Target, a YwqK family antitoxin from a Flavobacteriales bacterium: MRILLLASVLFFSLGAQAQELLRQERFDNGRLKSSLYKEGGIVRFITYYESGRVKEQGAFRSGKREGTWKQFDEAGVLLSRAEFDQGARSGTWEIHTAEGGGSGRLYFQDGLLAAAEQVGENGEVLAQRNYGQ

Starting binder, a nanobody: QLQLVESGGGLVQPGGSLRLSCEASGFTSGIIWTYWYRQAPGKQRELVAFIADNGFTYYADSVKGRFTISRDNAKNTVYLQMNSLRPEDTAIYYCVTGVRRGGGSTFYWGKGTPVTVSS

Folding the sequences together gives this model.
């Protein structure tokens, strides 16, 4: 019965803005490749592998990248986390290594690369490069 | 001491192409990630492209669709293919690489390779 599906949708949208599908793309096999959804003043962007696993997700505000952007491998492991402020690179970006843990960090100040770090699997800073003003 | 050697820069007309190389000279046990940044005189430094050993790539919006970063593990080399070059791409291009070593990781960086795009 379709009444339960309608009720579920209504509960999902209860304390939040309605979602509006703007665009979808599909692989040749018919599986979802990408989606854009409007949610209030934010457009959410999600892309997928052919397996159906999420590949990349993030948001736009006023047509510019906004907030946290993530990429995953096909197993669902986080590859990277980036931050944007109205299209400008911002905050700390983390890029994970393929094996053995650890990460690279890029620090941005007002869209500019200010520093880079290599971080070990235990969170220790192994190397750092600062870029002056 | 290991060093990165950038090469492939030069003078090119607008619309032209260049391929920059970032070669790890000497021994390395694994490149974890590499990025290119550029800086022109009087301008702020800009991250151009990034590649990691986990498959992550990133391109600045100013170069997306024109530049491609890639790696050749057999040669310990990362490339930046630059197509459809514009005068605003004029800068010194630098590569920075993190490598994994026994007991830790470390940075290596080069002295830069100049690129001039001029009509």

The site lies mostly on the target's strands, where hydrophobic residues such as I95, L106 and L113 sit alongside polar Q71, E117 and Q118. Target loops add R89, E99 and Y131. Numbering is sequential along each chain and follows no antibody scheme, and all substitutions are in the binder. Structures and outcomes alike are computed predictions, untested by experiment. Each trial is compared with the parent sequence, the best design up to that point.

Q: For the F56->N/R100->W/F107->Y variant, in which direction, if any, does binding change?

A: Sharply downward, by prediction. In the parent, F56 in CDR2 rests against target Q71, S80 and I95. In CDR3, R100 hydrogen-bonds to the backbone of target E99, while F107 lies across target A116 to Q118 and A127 to R129. The variant cannot be placed reliably, and this trial does not separate the three substitutions.

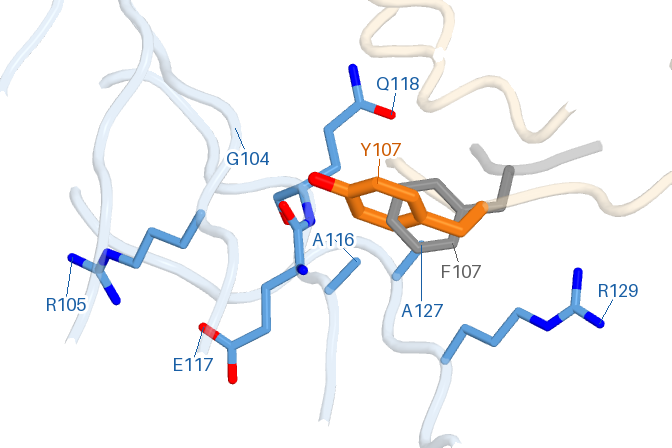
F107->Y is laid onto the parent's pose near target A116, Q118 and R129, with the old side chain gray, the new one orange and target residues blue. These views use one predicted model apiece and draw its polar contacts as dashes; the discussion ignores those that don't recur across predictions.

Q: Where does Y35->R/R100->S/S105->V stand relative to the parent sequence?

A: Far behind in predicted binding. Y35 in CDR1 normally nestles among target L106, L113, A116 and Y131, hydrogen-bonding to the last, while R100 and S105 in CDR3 bond to target E99 and Q118. Burying charged arginine in that hydrophobic patch could be costly, but with three changes and no dependable pose, the cause stays open.

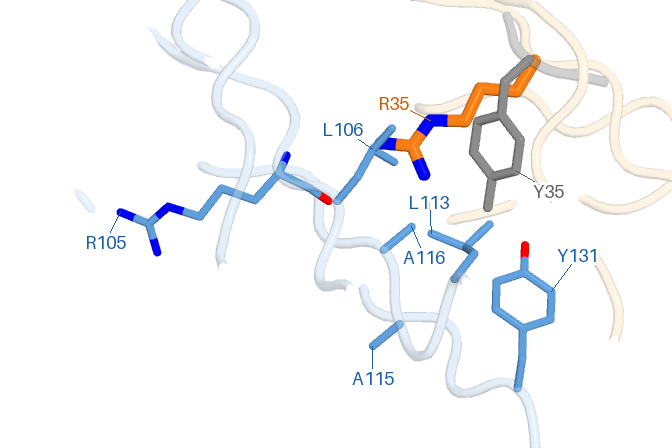
Y35->R is overlaid on the parent's pose beside target L106, L113 and Y131.

Q: Does I32->S/D53->S/S105->F weaken or strengthen the association?

A: It strengthens the modelled association. F105 gives up serine's hydrogen bond to target Q118 but spreads over Q118, L126 and A127. In CDR2, S53 trades aspartate's contacts with target A98 for a hydrogen bond to E99, while position 32 in CDR1 still only grazes the target. Among other shifts, binder W33 gains a hydrogen bond to target Q118 and binder R100 loses its bond to E99. Wider nonpolar coverage and less negative charge near E99 may both help, though neither is isolated. All three substitutions enter the parent sequence.

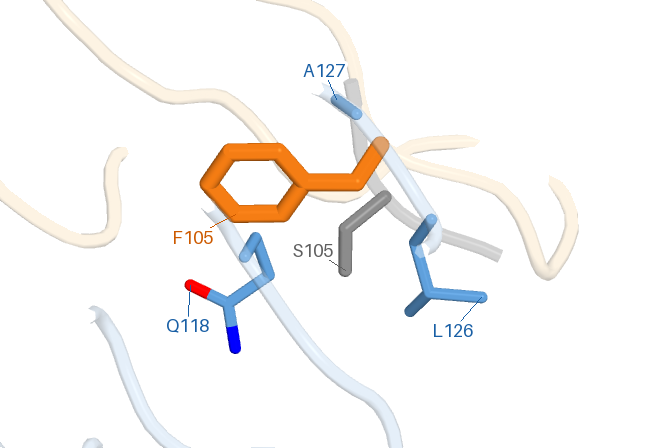
S105->F is shown with target Q118, L126 and A127.

Q: Does Y58->F/G98->S/T106->P impair binding?

A: Yes, predicted binding is severely impaired, and the pose becomes uncertain. Y58 in CDR2 hydrogen-bonds to target R89 and leans on W93, and phenylalanine lacks its hydroxyl. Binder G98 and T106 make little target contact, but replacing glycine or introducing proline could reshape CDR3. Any of these changes might be responsible.

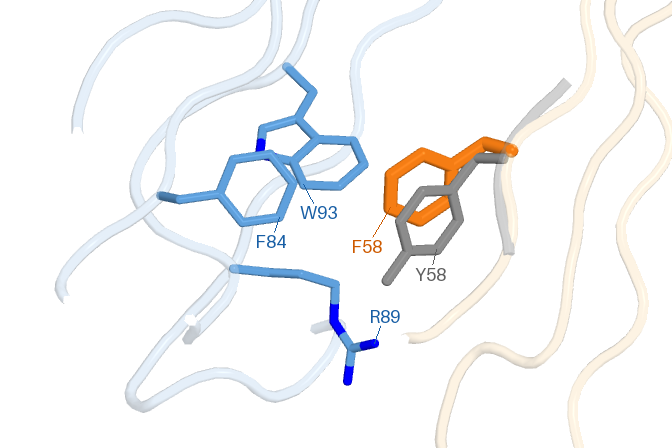
Y58->F is laid onto the parent's pose near target F84, R89 and W93.

Q: What does F50->I do to affinity?

A: It raises predicted affinity greatly. This CDR2 position touches target I95 and L106 both before and after, so its own contacts do not explain the gain. However, binder W33 now reaches I95 and binder Y35 regains L106, suggesting that the smaller hydrophobic side chain lets its neighbours settle closer. I50 is carried forward.

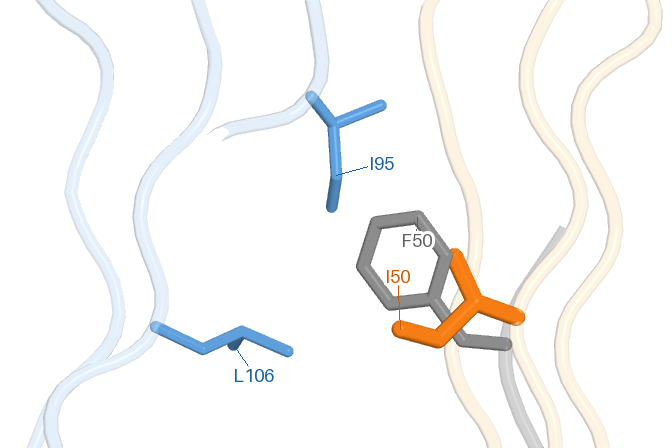
F50->I is shown with target I95 and L106.

Q: For F107->K, which way does binding move, if at all?

A: Steeply downward in the prediction, with no reliable pose. The parent's ring covers target A116, E117, A127 and Q128. Flexible, charged lysine probably cannot replace that flat surface, even with acidic E117 nearby.

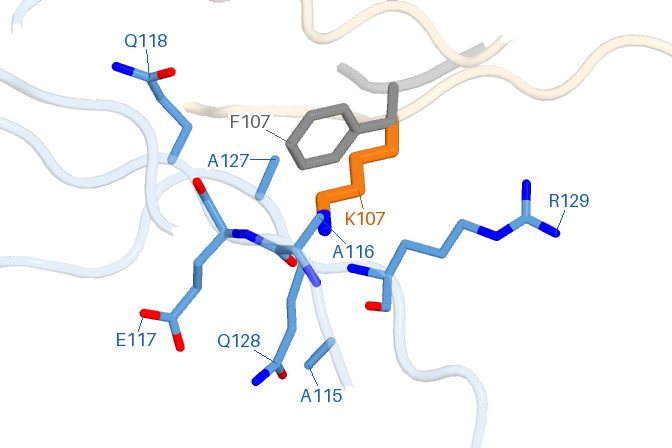
F107->K is overlaid on the parent's pose near target A116, E117, A127 and Q128.

Q: Where does F56->N stand against the parent sequence?

A: Far behind in computed binding. F56 spans target Q71, L79, S80 and I95, and small, polar asparagine presumably leaves much of that patch uncovered, although the variant's placement is uncertain. Here one substitution from the first trial is damaging by itself.

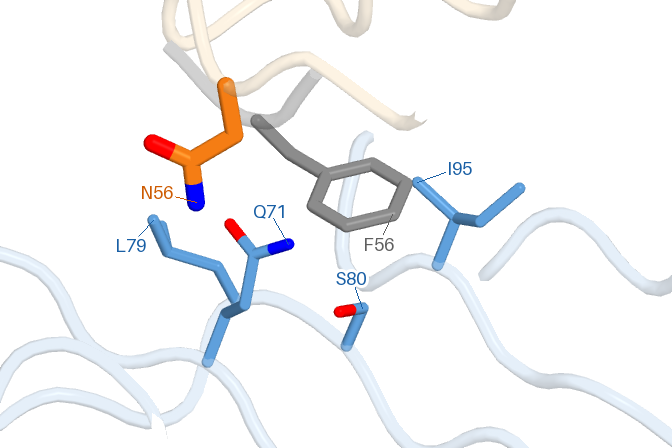
F56->N is laid onto the parent's pose beside target Q71, L79, S80 and I95.

Q: Does F107->D weaken or strengthen the association?

A: It greatly weakens the predicted association. Aspartate loses the ring's packing and merely brushes target R129. Binder W33 also loses target I95, and binder Y35 loses its packing against target L113 and Y131. A short, charged group seems ill suited to covering these strands, and target E117 may repel it.

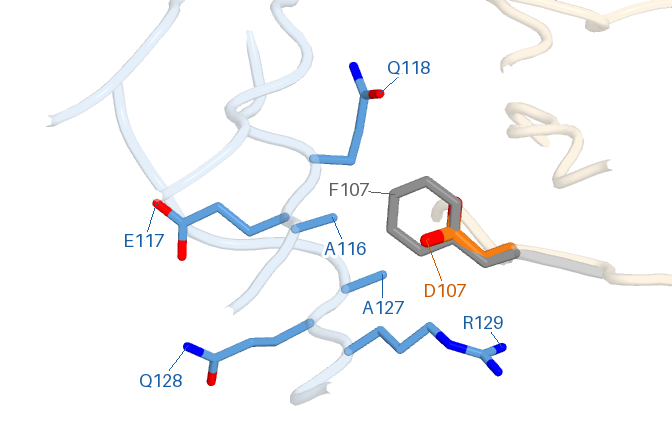
F107->D is shown with target A116, E117, A127 and R129.

Q: Does N54->Y/R100->K/T106->Q impair binding?

A: No, predicted binding stays about the same. In CDR2, Y54 keeps a hydrogen bond to the backbone of target H96, loses the one to L79, and lies against L79, H96 and T97. Binder positions 100 and 106 remain marginal contacts. Gains and losses may cancel, and the parent sequence is kept.

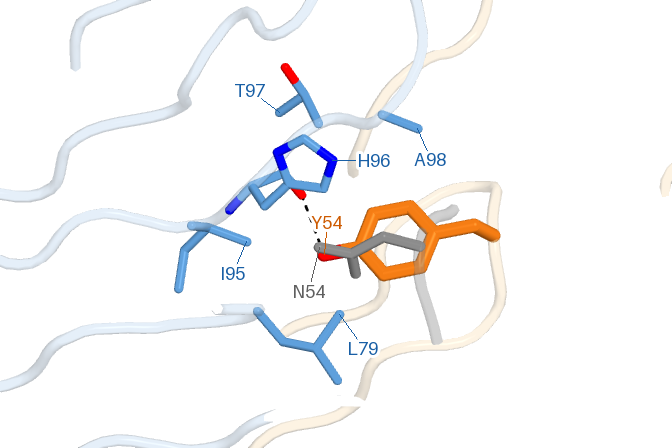
N54->Y is shown with target L79, H96 and T97.

Q: What does F56->N/R100->M/T106->I do to affinity?

A: It lowers expected affinity sharply and leaves no trustworthy pose. Binder R100 and T106 only skim the target in the parent. Removing the F56 ring from target L79 and I95 is the likeliest cause, since F56->N alone causes a large drop.

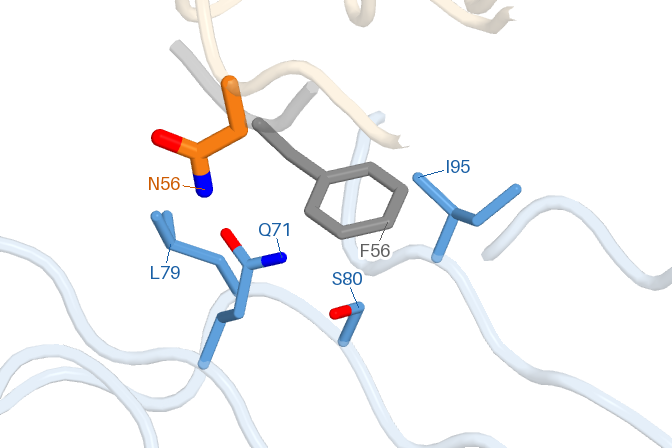
F56->N is overlaid on the parent's pose near target Q71, L79, S80 and I95.

Q: For W33->Y/F56->N/R100->M, what is the direction of any change in binding?

A: Strongly downward, as modelled. W33 in CDR1 covers target I95, T97, G104 and L106 and hydrogen-bonds to Q118. Tyrosine might cover less, but the pose is unresolved and F56->N could account for the loss, so W33->Y cannot be judged separately.

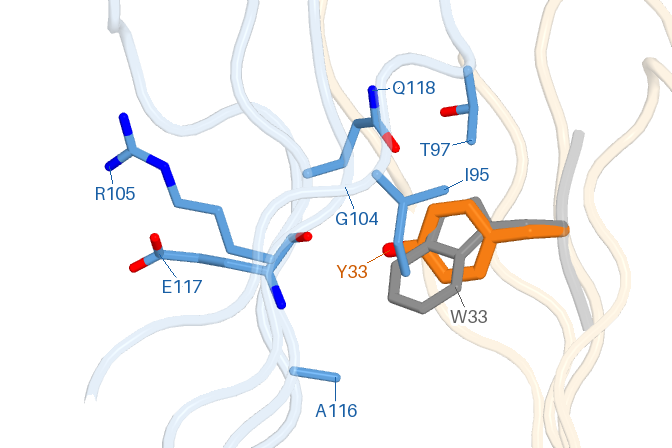
W33->Y is laid onto the parent's pose near target I95, T97, G104 and Q118.

Q: Where does Y58->A stand relative to the parent sequence?

A: Behind it in predicted binding. Alanine loses both the hydrogen bond to target R89 and the packing against W93. The drop is milder than in the trial containing Y58->F, hinting that the CDR3 substitutions mattered there, though the parents differ.

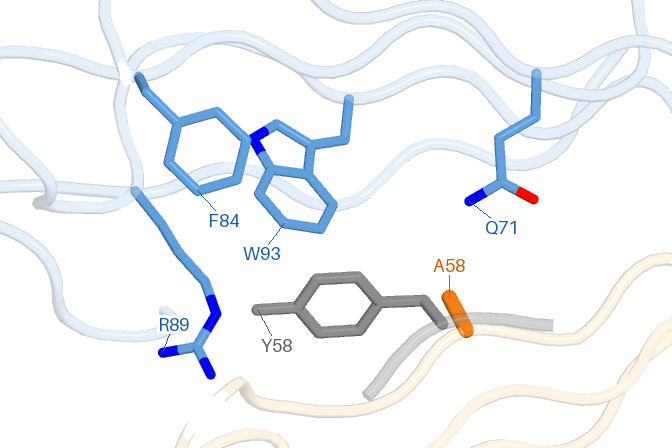
Y58->A is shown with target F84, R89 and W93.

Q: Does F107->P weaken or strengthen the association?

A: It weakens the computed association severely, and no pose is dependable. Proline is nonpolar but probably too compact to span target A116, E117, A127 and Q128, and it may distort the backbone. As with lysine and aspartate, the common loss is the aromatic ring.

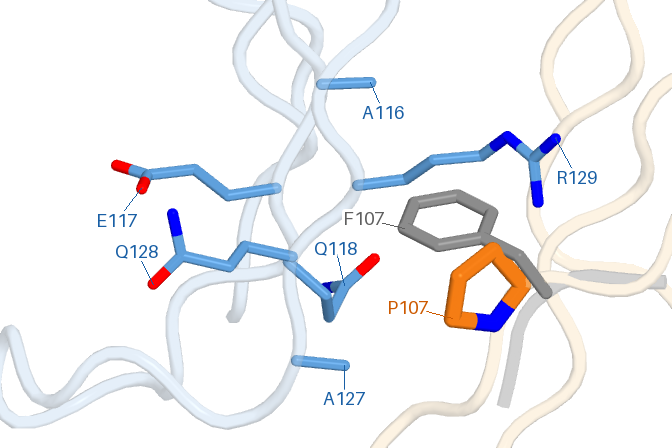
F107->P is shown with target A116, E117, A127 and Q128.

Q: Does Y35->L/I50->G/F56->G impair binding?

A: Yes, heavily, according to the prediction. The glycines remove two side chains that meet target I95, and leucine cannot make tyrosine's hydrogen bond to target Y131. This plausibly hollows out the interface, but the variant has no settled placement and the effects cannot be separated.

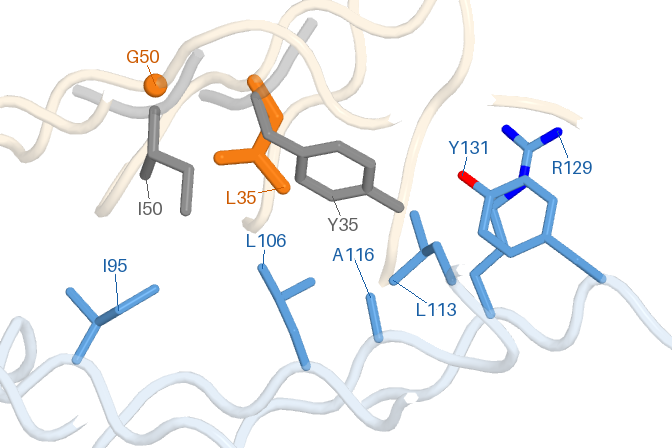
Y35->L/I50->G is overlaid on the parent's pose near target I95, L106, L113 and Y131.

Q: What does Y35->V do to affinity?

A: It lowers predicted affinity greatly. Valine retains target L106 but loses L113, A116 and Y131, including the hydrogen bond. Binder V96 picks up contact with Y131 without making up the loss. Hydrophobicity alone appears insufficient here without tyrosine's reach or its hydroxyl.

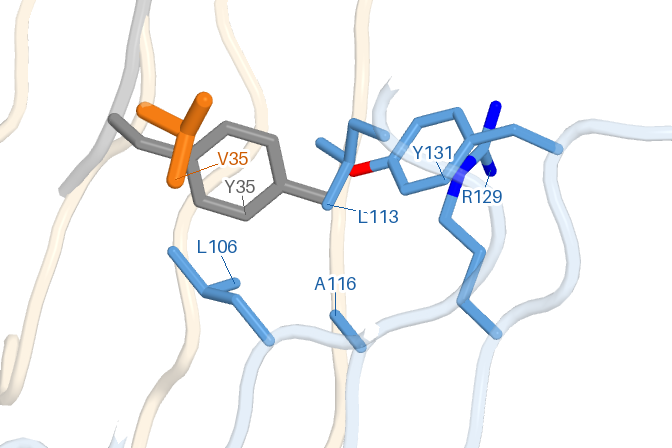
Y35->V is shown with target L106, L113, A116 and Y131.

Q: For N54->S, in which direction, if any, does binding change?

A: There is no clear predicted change. Serine keeps the hydrogen bond to the backbone of target H96 and exchanges the contacts with L79 for packing against H96 and T97. Asparagine, tyrosine and serine all make that bond, which may explain the tolerance. The parent sequence retains N54.

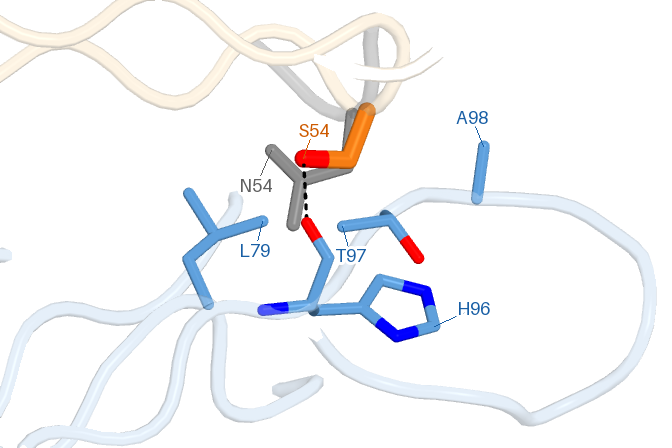
N54->S is shown with target L79, H96 and T97.

The best design overall carries I32->S/F50->I/D53->S/S105->F and is predicted to bind far better than the start: QLQLVESGGGLVQPGGSLRLSCEASGFTSGISWTYWYRQAPGKQRELVAIIASNGFTYYADSVKGRFTISRDNAKNTVYLQMNSLRPEDTAIYYCVTGVRRGGGFTFYWGKGTPVTVSS

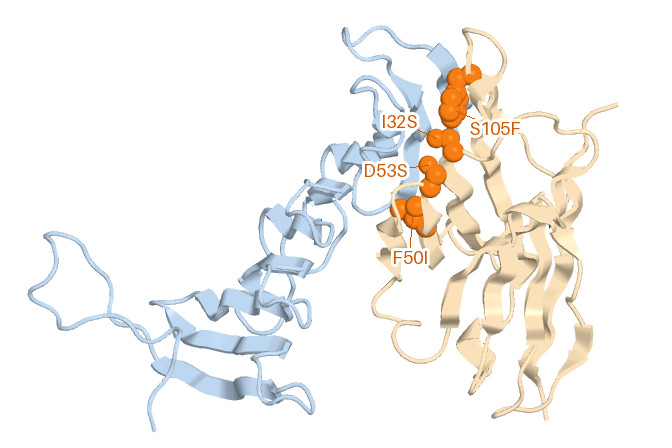
The final complex shows the target in pale blue and the binder in pale orange, with side chains that differ from the start as orange spheres.

The predictions favor a binder that covers this target's strands with well-fitted aromatic side chains: Y35 against target L106, L113 and Y131, F56 against L79 and I95, F107 across A116 and A127, and Y58 at R89 and W93. At binder position 50, isoleucine is preferred to bulkier phenylalanine. Neighbouring W33 makes broad contact, though it is never varied alone, and S32, S53 and F105 are favored as a group. Binder position 54 accepts different side chains that keep the bond to target H96, while positions 100 and 106 appear to tolerate some polar replacements. The predictions argue against charge or proline at binder position 107, and against replacing the rings at 35, 56 or 58 with small side chains.